# A nanobody against lipoprotein BUG3

The target is the streptococcal lipoprotein BUG3, or possibly one domain of it.

Target sequence: MVTPSTTKEDKEATKQKQITYLKEHEQEIVDFVKSKNSKIASIQVNWSDIRWGEAGNGTPQGGGEIIELYGGFNHIENSGWNVTIEIVNEMPDLKTMMLSNGFGVGGEVFE

Starting nanobody: EVQLVESGGGLVQAGGSLRLSCAASGFTSSPDQWTWYRQAPGKEREWVAAINSGGIATYADSVKGRFTISRDNSKNTVYLQMNSLKPEDTAVYYCNVMYIISRYYSVHYWGQGTQVTVSS

Predicted complex (target, then binder):
Amino acid sequence: MVTPSTTKEDKEATKQKQITYLKEHEQEIVDFVKSKNSKIASIQVNWSDIRWGEAGNGTPQGGGEIIELYGGFNHIENSGWNVTIEIVNEMPDLKTMMLSNGFGVGGEVFE
Amino acid sequence: EVQLVESGGGLVQAGGSLRLSCAASGFTSSPDQWTWYRQAPGKEREWVAAINSGGIATYADSVKGRFTISRDNSKNTVYLQMNSLKPEDTAVYYCNVMYIISRYYSVHYWGQGTQVTVSS
């Protein structure tokens, strides 16, 4: 019988590797998000608000697991953006990064 | 099981219009967000428009003023009205829905896509 405790510890270690990788590539993420709206001068990534997810019926590209990142912009309180990044071979594939929604402040559309 | 059925694609002349639909079935509640993406051959998948459960719609710069996303909660259906179509709008259009499972976990579902071809 395989011990269940190693499965939980393995998943947490993998998530930490994924977070570390994303932090190391923060500038690429920032540049991508800024490119989507000319009024955005700065991006703040919220590293405390990371969401893991999956495609329940797969994706058009064949991927199944994703990471969602959230943050603000222009140092505006309650500003928001988010991106979705597919996980390939247990690591985020930044070439798959997509804006998931537009930009907002306090529930109102920014721009 | 959850199913997304896209429809409304086809061949249209530049300057024309198409209305895409995406119907979600197989669950008891409406999605938290609907998103349209598109992908042309040899290019990366591109976000086009999104609408959330509160009815707030957002658009990519390349389609603002030409495309309108809307939803019908009673039919669990989202629409993309595409006006003033251009050859560069040619792509397979994909519908994505998101369901929030918890604060830190979500599930997305994808349609199989519907082809839009805009001839010059």

Every structure and binding effect described here is computed, and none is measured. Numbering runs sequentially along each chain, without antibody conventions, and residues belong to the binder unless marked as the target's.

In the starting model, CDR3 lies along a target strand, with Tyr104, Ser106 and His108 making backbone hydrogen bonds across target Trp52 to Gly56. Framework residues Tyr37, Arg45 and Trp47, together with Gln33 of CDR1 and Ala50 and Thr58 of CDR2, meet the target loop from Met98 to Gly102. Each mutant is compared with the parent sequence, the best design up to that point.

## Ile56Asn and Ser102Arg

Ile56 in CDR2 grazes target Gly107 and Val109, while Ser102 in CDR3 brushes target Arg51. The predicted effect is negative, and no reliable pose emerges. A new arginine could repel target Arg51, though either mutation may be responsible.

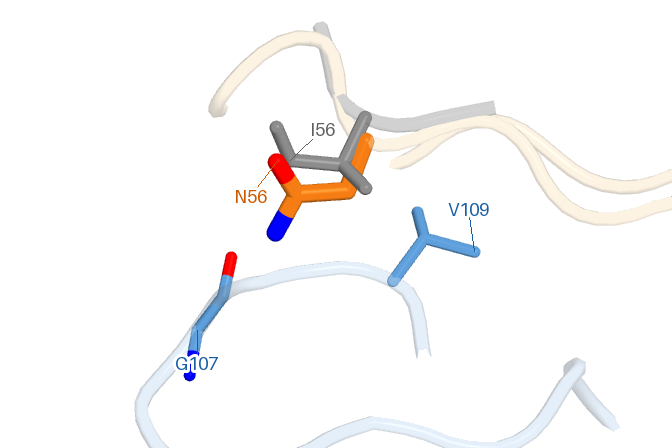
Ile56Asn overlaid on the parent pose near target Gly107 and Val109, with the old side chain gray, the new one orange and target residues blue. Throughout, dashed lines are the polar contacts of just the one model drawn; the text counts only contacts that most of the models share.

## Tyr104Leu and Tyr109Asp

In CDR3, Tyr104 pairs its backbone with target Trp52, and Tyr109 rests on target Gly56 and Asn57. Replacing both has a negative predicted effect. The mutant cannot be placed with confidence, perhaps partly because aspartate lacks a ring to cover the target loop.

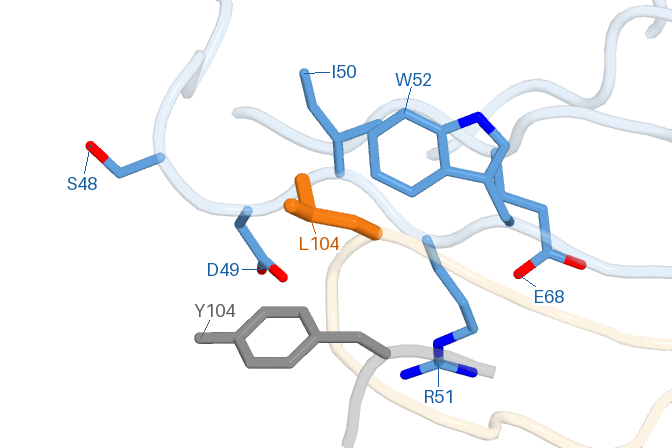
Tyr104Leu overlaid on the parent pose near target Ile50, Arg51 and Trp52.

## Gln33Arg

Gln33 hydrogen-bonds to target Asn101 and the backbone of target Ser100. The predicted effect is positive, and Arg33 enters the parent sequence. It trades those bonds for a salt bridge with target Glu68, a plausible source of the gain. Ile100 and Ser106 also settle against target Arg51, and Trp47 against target Ser100.

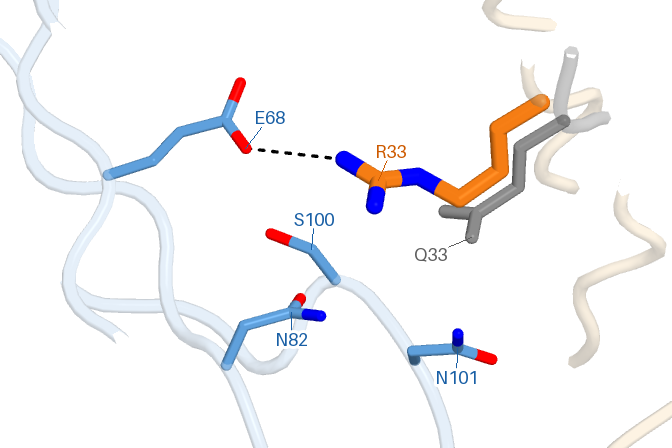
Gln33Arg with target Glu68, Ser100 and Asn101.

## Arg103Ser, Tyr104Arg and Tyr105Leu

Arg103 and Tyr104 bond through their backbones to target Arg51 and Trp52, respectively. Tyr105 covers target Trp52 to Glu54 and hydrogen-bonds to that glutamate. Here the predicted effect is strongly negative, leaving no dependable pose. Losing the Tyr105 ring or placing Arg104 near target Arg51 might unsettle the strand pairing.

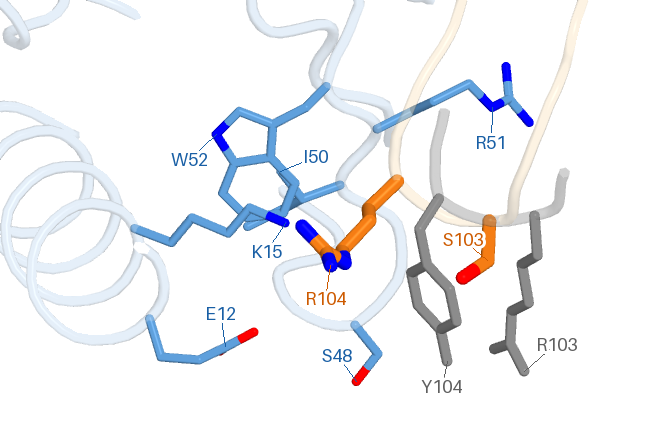
Tyr104Arg and Arg103Ser overlaid on the parent pose near target Lys15, Arg51 and Trp52.

## Ala50Met

Ala50 sits against target Asn101. This single mutation has a strongly negative predicted effect, and the binding mode becomes uncertain. The likely explanation is steric, with room for a methyl group but not for methionine.

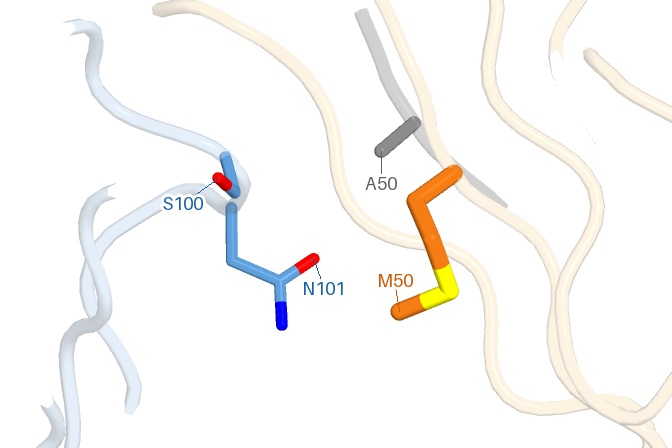
Ala50Met with target Ser100 and Asn101.

## Ser102His

Ser102 makes only glancing contact with target Arg51. With histidine, the predicted effect is negative and no trustworthy pose is found. So faint a contact does not explain the loss, although bulk may disturb the CDR3 turn.

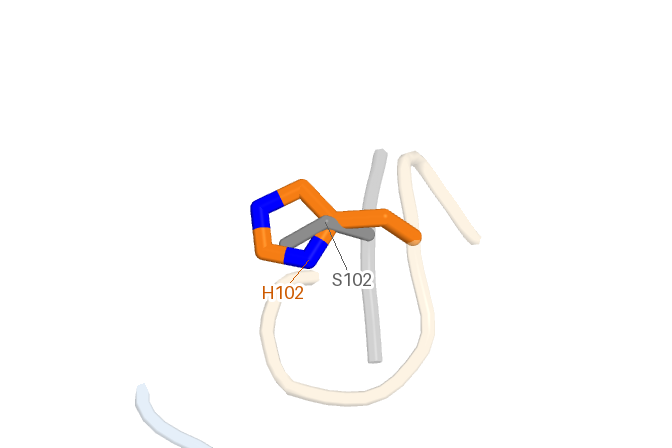
Ser102His, with no target residue close enough to be drawn.

## Ser30Pro and Tyr104Asp

Ser30 in CDR1 has no lasting target contact, and Tyr104 binds target Trp52 through its backbone. The pair has a positive predicted effect and is carried forward. Pro30 also lacks a steady partner, Asp104 keeps the backbone bond, and Arg45 loses contact with target Gln61. Proline may stiffen CDR1, or aspartate may suit the nearby target Lys15 and Arg51; the contacts do not decide.

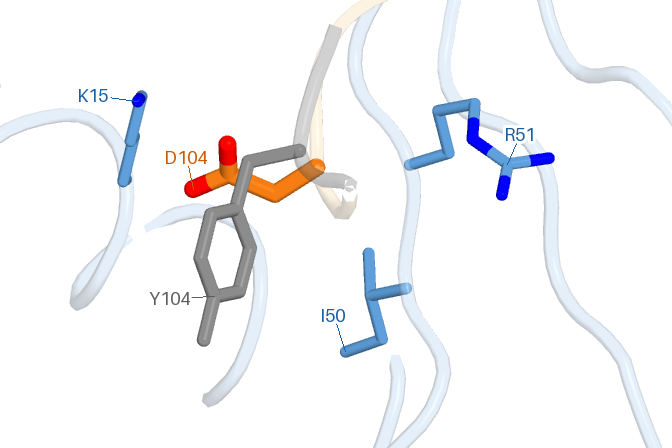
Tyr104Asp with target Lys15, Ile50 and Arg51.

## Asp104Trp and Tyr105Met

Asp104 pairs with the backbone of target Trp52, and Tyr105 lies over target Trp52 to Glu54. The predicted effect is strongly negative. No convincing pose remains, possibly because a bulky ring replaces an acid beside basic target residues.

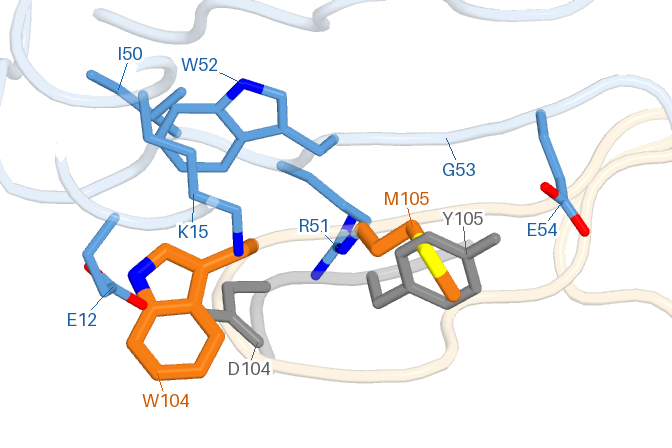
Asp104Trp and Tyr105Met overlaid on the parent pose near target Lys15 and Arg51 to Glu54.

## Arg103Tyr and Ser106Tyr

Arg103 bonds through its backbone to target Arg51; Ser106 touches that residue and pairs with target Trp52 and Glu54. Together the tyrosines have a strongly negative predicted effect. Tyr106 keeps the pairing, hydrogen-bonds to target Arg51 and reaches target Glu68, but Tyr103 loses its bond and Ile100 leaves target Arg51. The added rings may crowd this end of the loop.

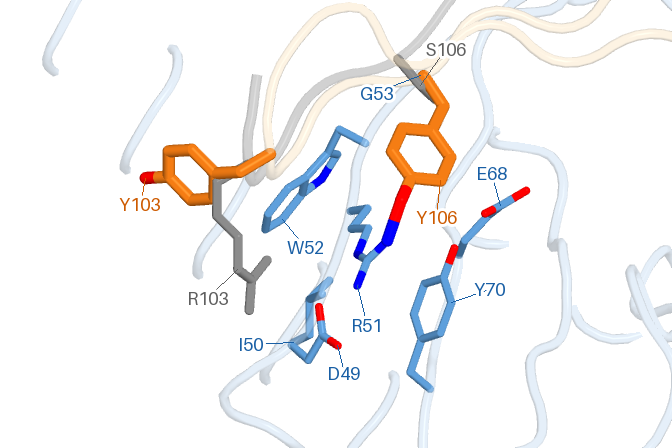
Ser106Tyr and Arg103Tyr with target Arg51, Trp52, Glu68 and Tyr70.

## Arg103Tyr, Tyr105Asn and His108Ile

Arg103 and Tyr105 line the target strand, while His108 pairs with target Glu54 and Gly56 and leans on target Ile66. For this mutant the predicted effect is negative. Ile108 keeps those contacts and adds target Ala55, but Tyr103 shifts to the backbone of target Ser48, Asn105 only skims target Trp52, and Asp104 loses its backbone bond. The strand pairing appears to fray at one end.

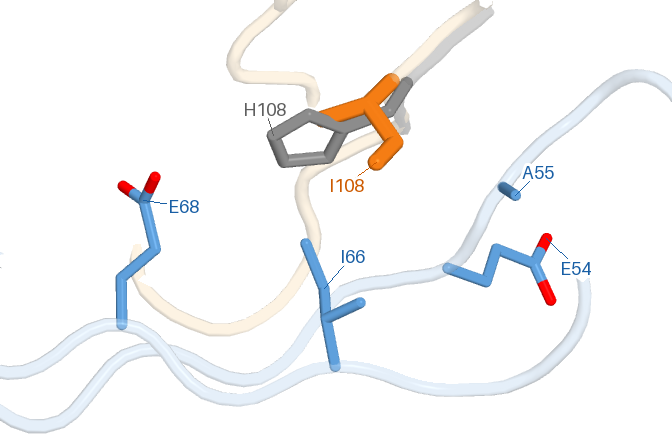
His108Ile with target Glu54, Ala55, Ile66 and Glu68.

## Arg33Gln and Arg103Asp

Arg33 forms a salt bridge with target Glu68, and Arg103 a backbone bond with target Arg51. The predicted effect is positive, and both mutations join the parent sequence. Gln33 regains target Ser100 and Asn101, Ser106 and His108 hydrogen-bond to target Glu68, and Gln39 to target Gln61. Asp103 only grazes target Ile50 and Arg51. Since Arg33 was favored earlier, charge reversal near target Arg51 is a plausible cause, though it is not isolated.

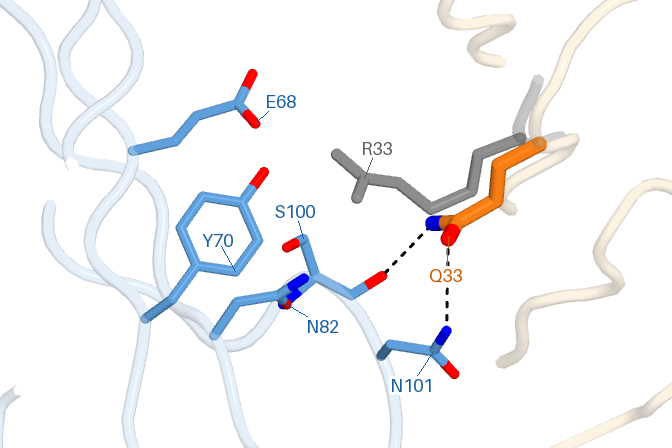
Arg33Gln with target Glu68, Ser100 and Asn101.

## Ser102Gly and Tyr105Met

Ser102 brushes target Arg51, and Tyr105 spans target Trp52 to Glu54. The predicted effect is about neutral, so the parent sequence stays. Gly102 has no steady contact and Met105 touches only target Glu54, but Asp104 gains a salt bridge with target Lys15 and packs against target Trp52, perhaps compensating. Methionine is thus tolerable here, which casts suspicion on Trp104 in the earlier pairing.

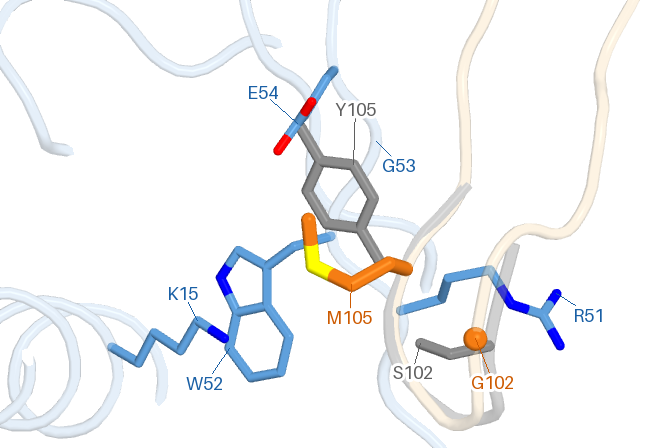
Tyr105Met and Ser102Gly with target Lys15 and Arg51 to Glu54.

## Ile56Tyr and Tyr109Trp

Ile56 lightly touches target Gly107 and Val109, and Tyr109 covers target Gly56 and Asn57. Enlarging both gives a negative predicted effect. Tyr56 finds no steady partner, and Trp109 reaches nothing new. Framework contacts with target Pro60 and Gln61 disappear, suggesting a small shift in pose.

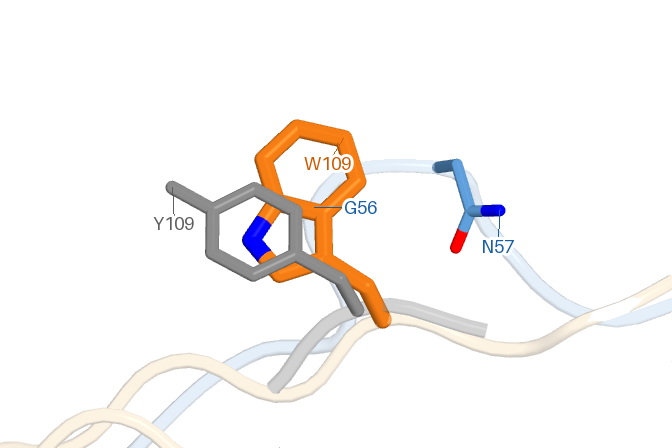
Tyr109Trp with target Gly56 and Asn57.

## Asp103Leu

Asp103 sits at the fringe of target Ile50 and Arg51. The predicted effect of leucine is negative. Leu103 makes a backbone bond to target Arg51, yet Ala50 leaves target Asn101 and framework contacts with target Pro60 and Gln61 are lost. An acid here may help through longer-range attraction or loop shape.

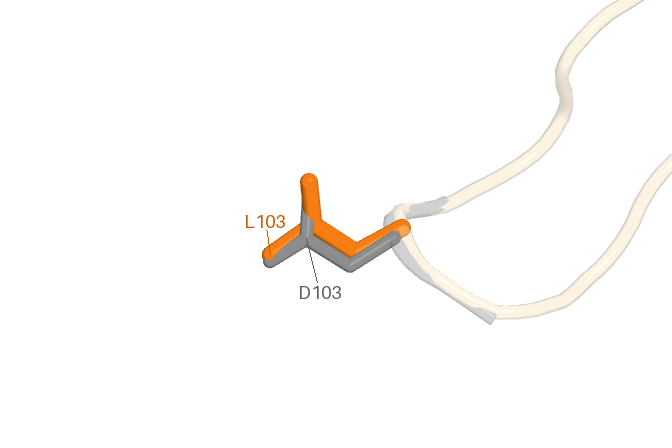
Asp103Leu, with no target residue near enough to be drawn.

## Ile101Val, Ser102Asp and Ser106Arg

Ile101 has no steady contact and Ser102 skims target Arg51. Ser106 pairs with the target strand, touches target Arg51 and hydrogen-bonds to target Glu68. The predicted effect is positive, making this the parent sequence. Arg106 keeps the pairing, forms a salt bridge with target Glu68 and hydrogen-bonds to target Tyr70. These gains may outweigh its closeness to the like charge of target Arg51 and the loss of Asp104's backbone bond. Val101 and Asp102 have no steady partners but could contribute indirectly.

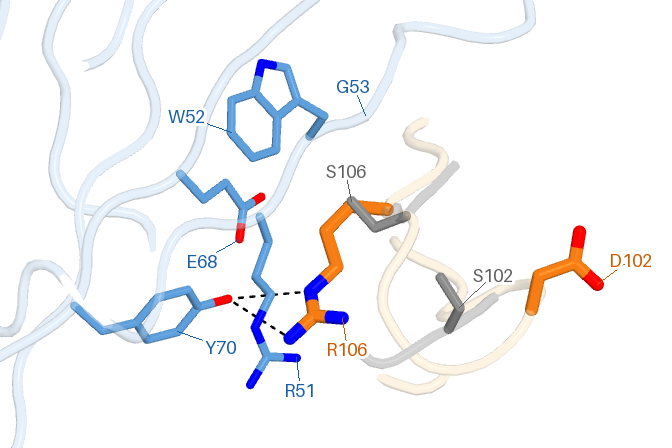
Ser106Arg and Ser102Asp with target Arg51, Glu68 and Tyr70.

## Tyr105Trp, Arg106Lys and Val107Ile

Tyr105 and Val107 both pack on target Glu54, while Arg106 engages target Glu68, Tyr70 and the strand backbone. Though each mutation is conservative, the predicted effect is strongly negative. Trp105 and Ile107 preserve their contacts. Lys106 still binds target Glu68 and Tyr70 but loses the backbone bond to target Trp52 and packing on target Arg51, and Trp47 leaves target Ser100. Arginine's flat guanidinium may fit better, although the larger neighbors could share the blame.

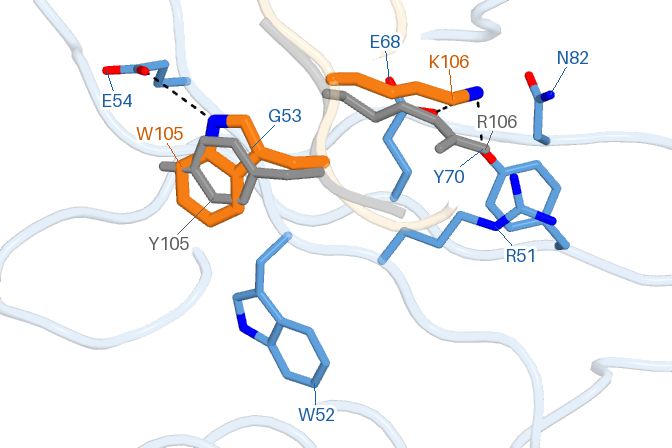
Arg106Lys and Tyr105Trp with target Arg51 to Glu54, Glu68 and Tyr70.

## Thr58Lys and Asp104Trp

Thr58 hydrogen-bonds to target Asn101 and Gly102 and touches target Val109; Asp104 now forms a salt bridge with target Arg51. A strongly negative predicted effect follows. Lys58 packs against the loop without hydrogen bonds, Trp104 trades the salt bridge for a backbone bond to target Trp52, and Arg106 loses its bonds to target Glu68 and Tyr70. Weakening polar anchors in both regions probably explains the drop.

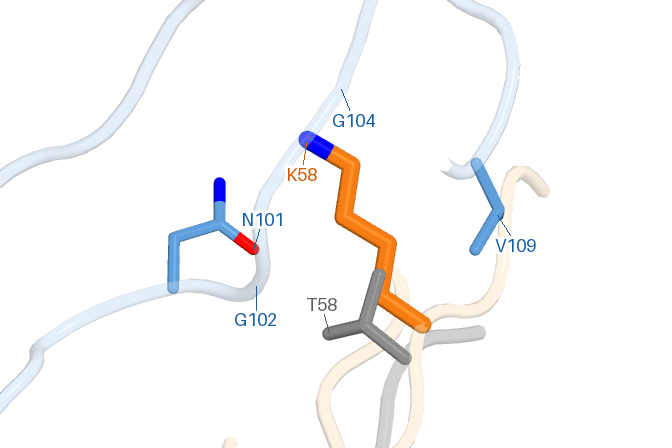
Thr58Lys with target Asn101, Gly102 and Val109.

## What the target favors

The best design carries Ser30Pro, Ile101Val, Ser102Asp, Arg103Asp, Tyr104Asp and Ser106Arg. Its modelled interface is confident, and the predicted effect relative to the start is strongly positive.

Final nanobody: EVQLVESGGGLVQAGGSLRLSCAASGFTSPPDQWTWYRQAPGKEREWVAAINSGGIATYADSVKGRFTISRDNSKNTVYLQMNSLKPEDTAVYYCNVMYIVDDDYRVHYWGQGTQVTVSS

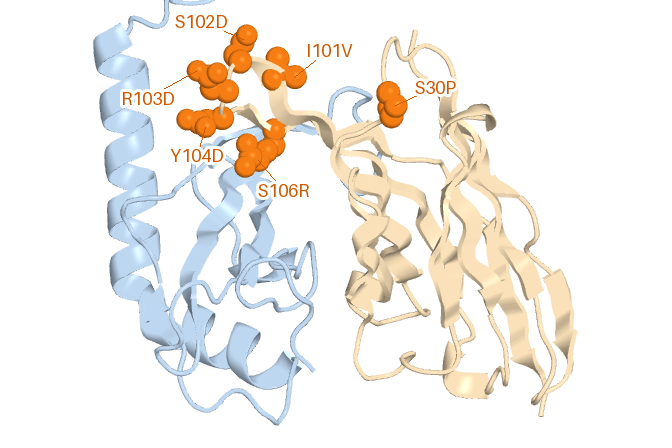
The final complex, with the target pale blue, the binder pale orange and side chains that differ from the start as orange spheres.

The predictions favor a CDR3 whose backbone pairs with target Trp52 to Gly56 through positions 106 and 108. They prefer aspartates at 103 and 104, near basic target Arg51, and arginine at 106 to reach target Glu68 and Tyr70. Tyr105, Val107 and Tyr109 supply packing, though position 105 can accept methionine.

At the target loop from Met98 to Gly102, the favored design keeps Tyr37, Arg45, Trp47 and Trp110 for packing, a small Ala50, and Gln33 and Thr58 for hydrogen bonds. The predictions argue against bulk at 50 and 102 and leucine at 103. Less certainly, because they appear only in combination, they disfavor tryptophan at 104, tyrosine or lysine at 106, and lysine at 58.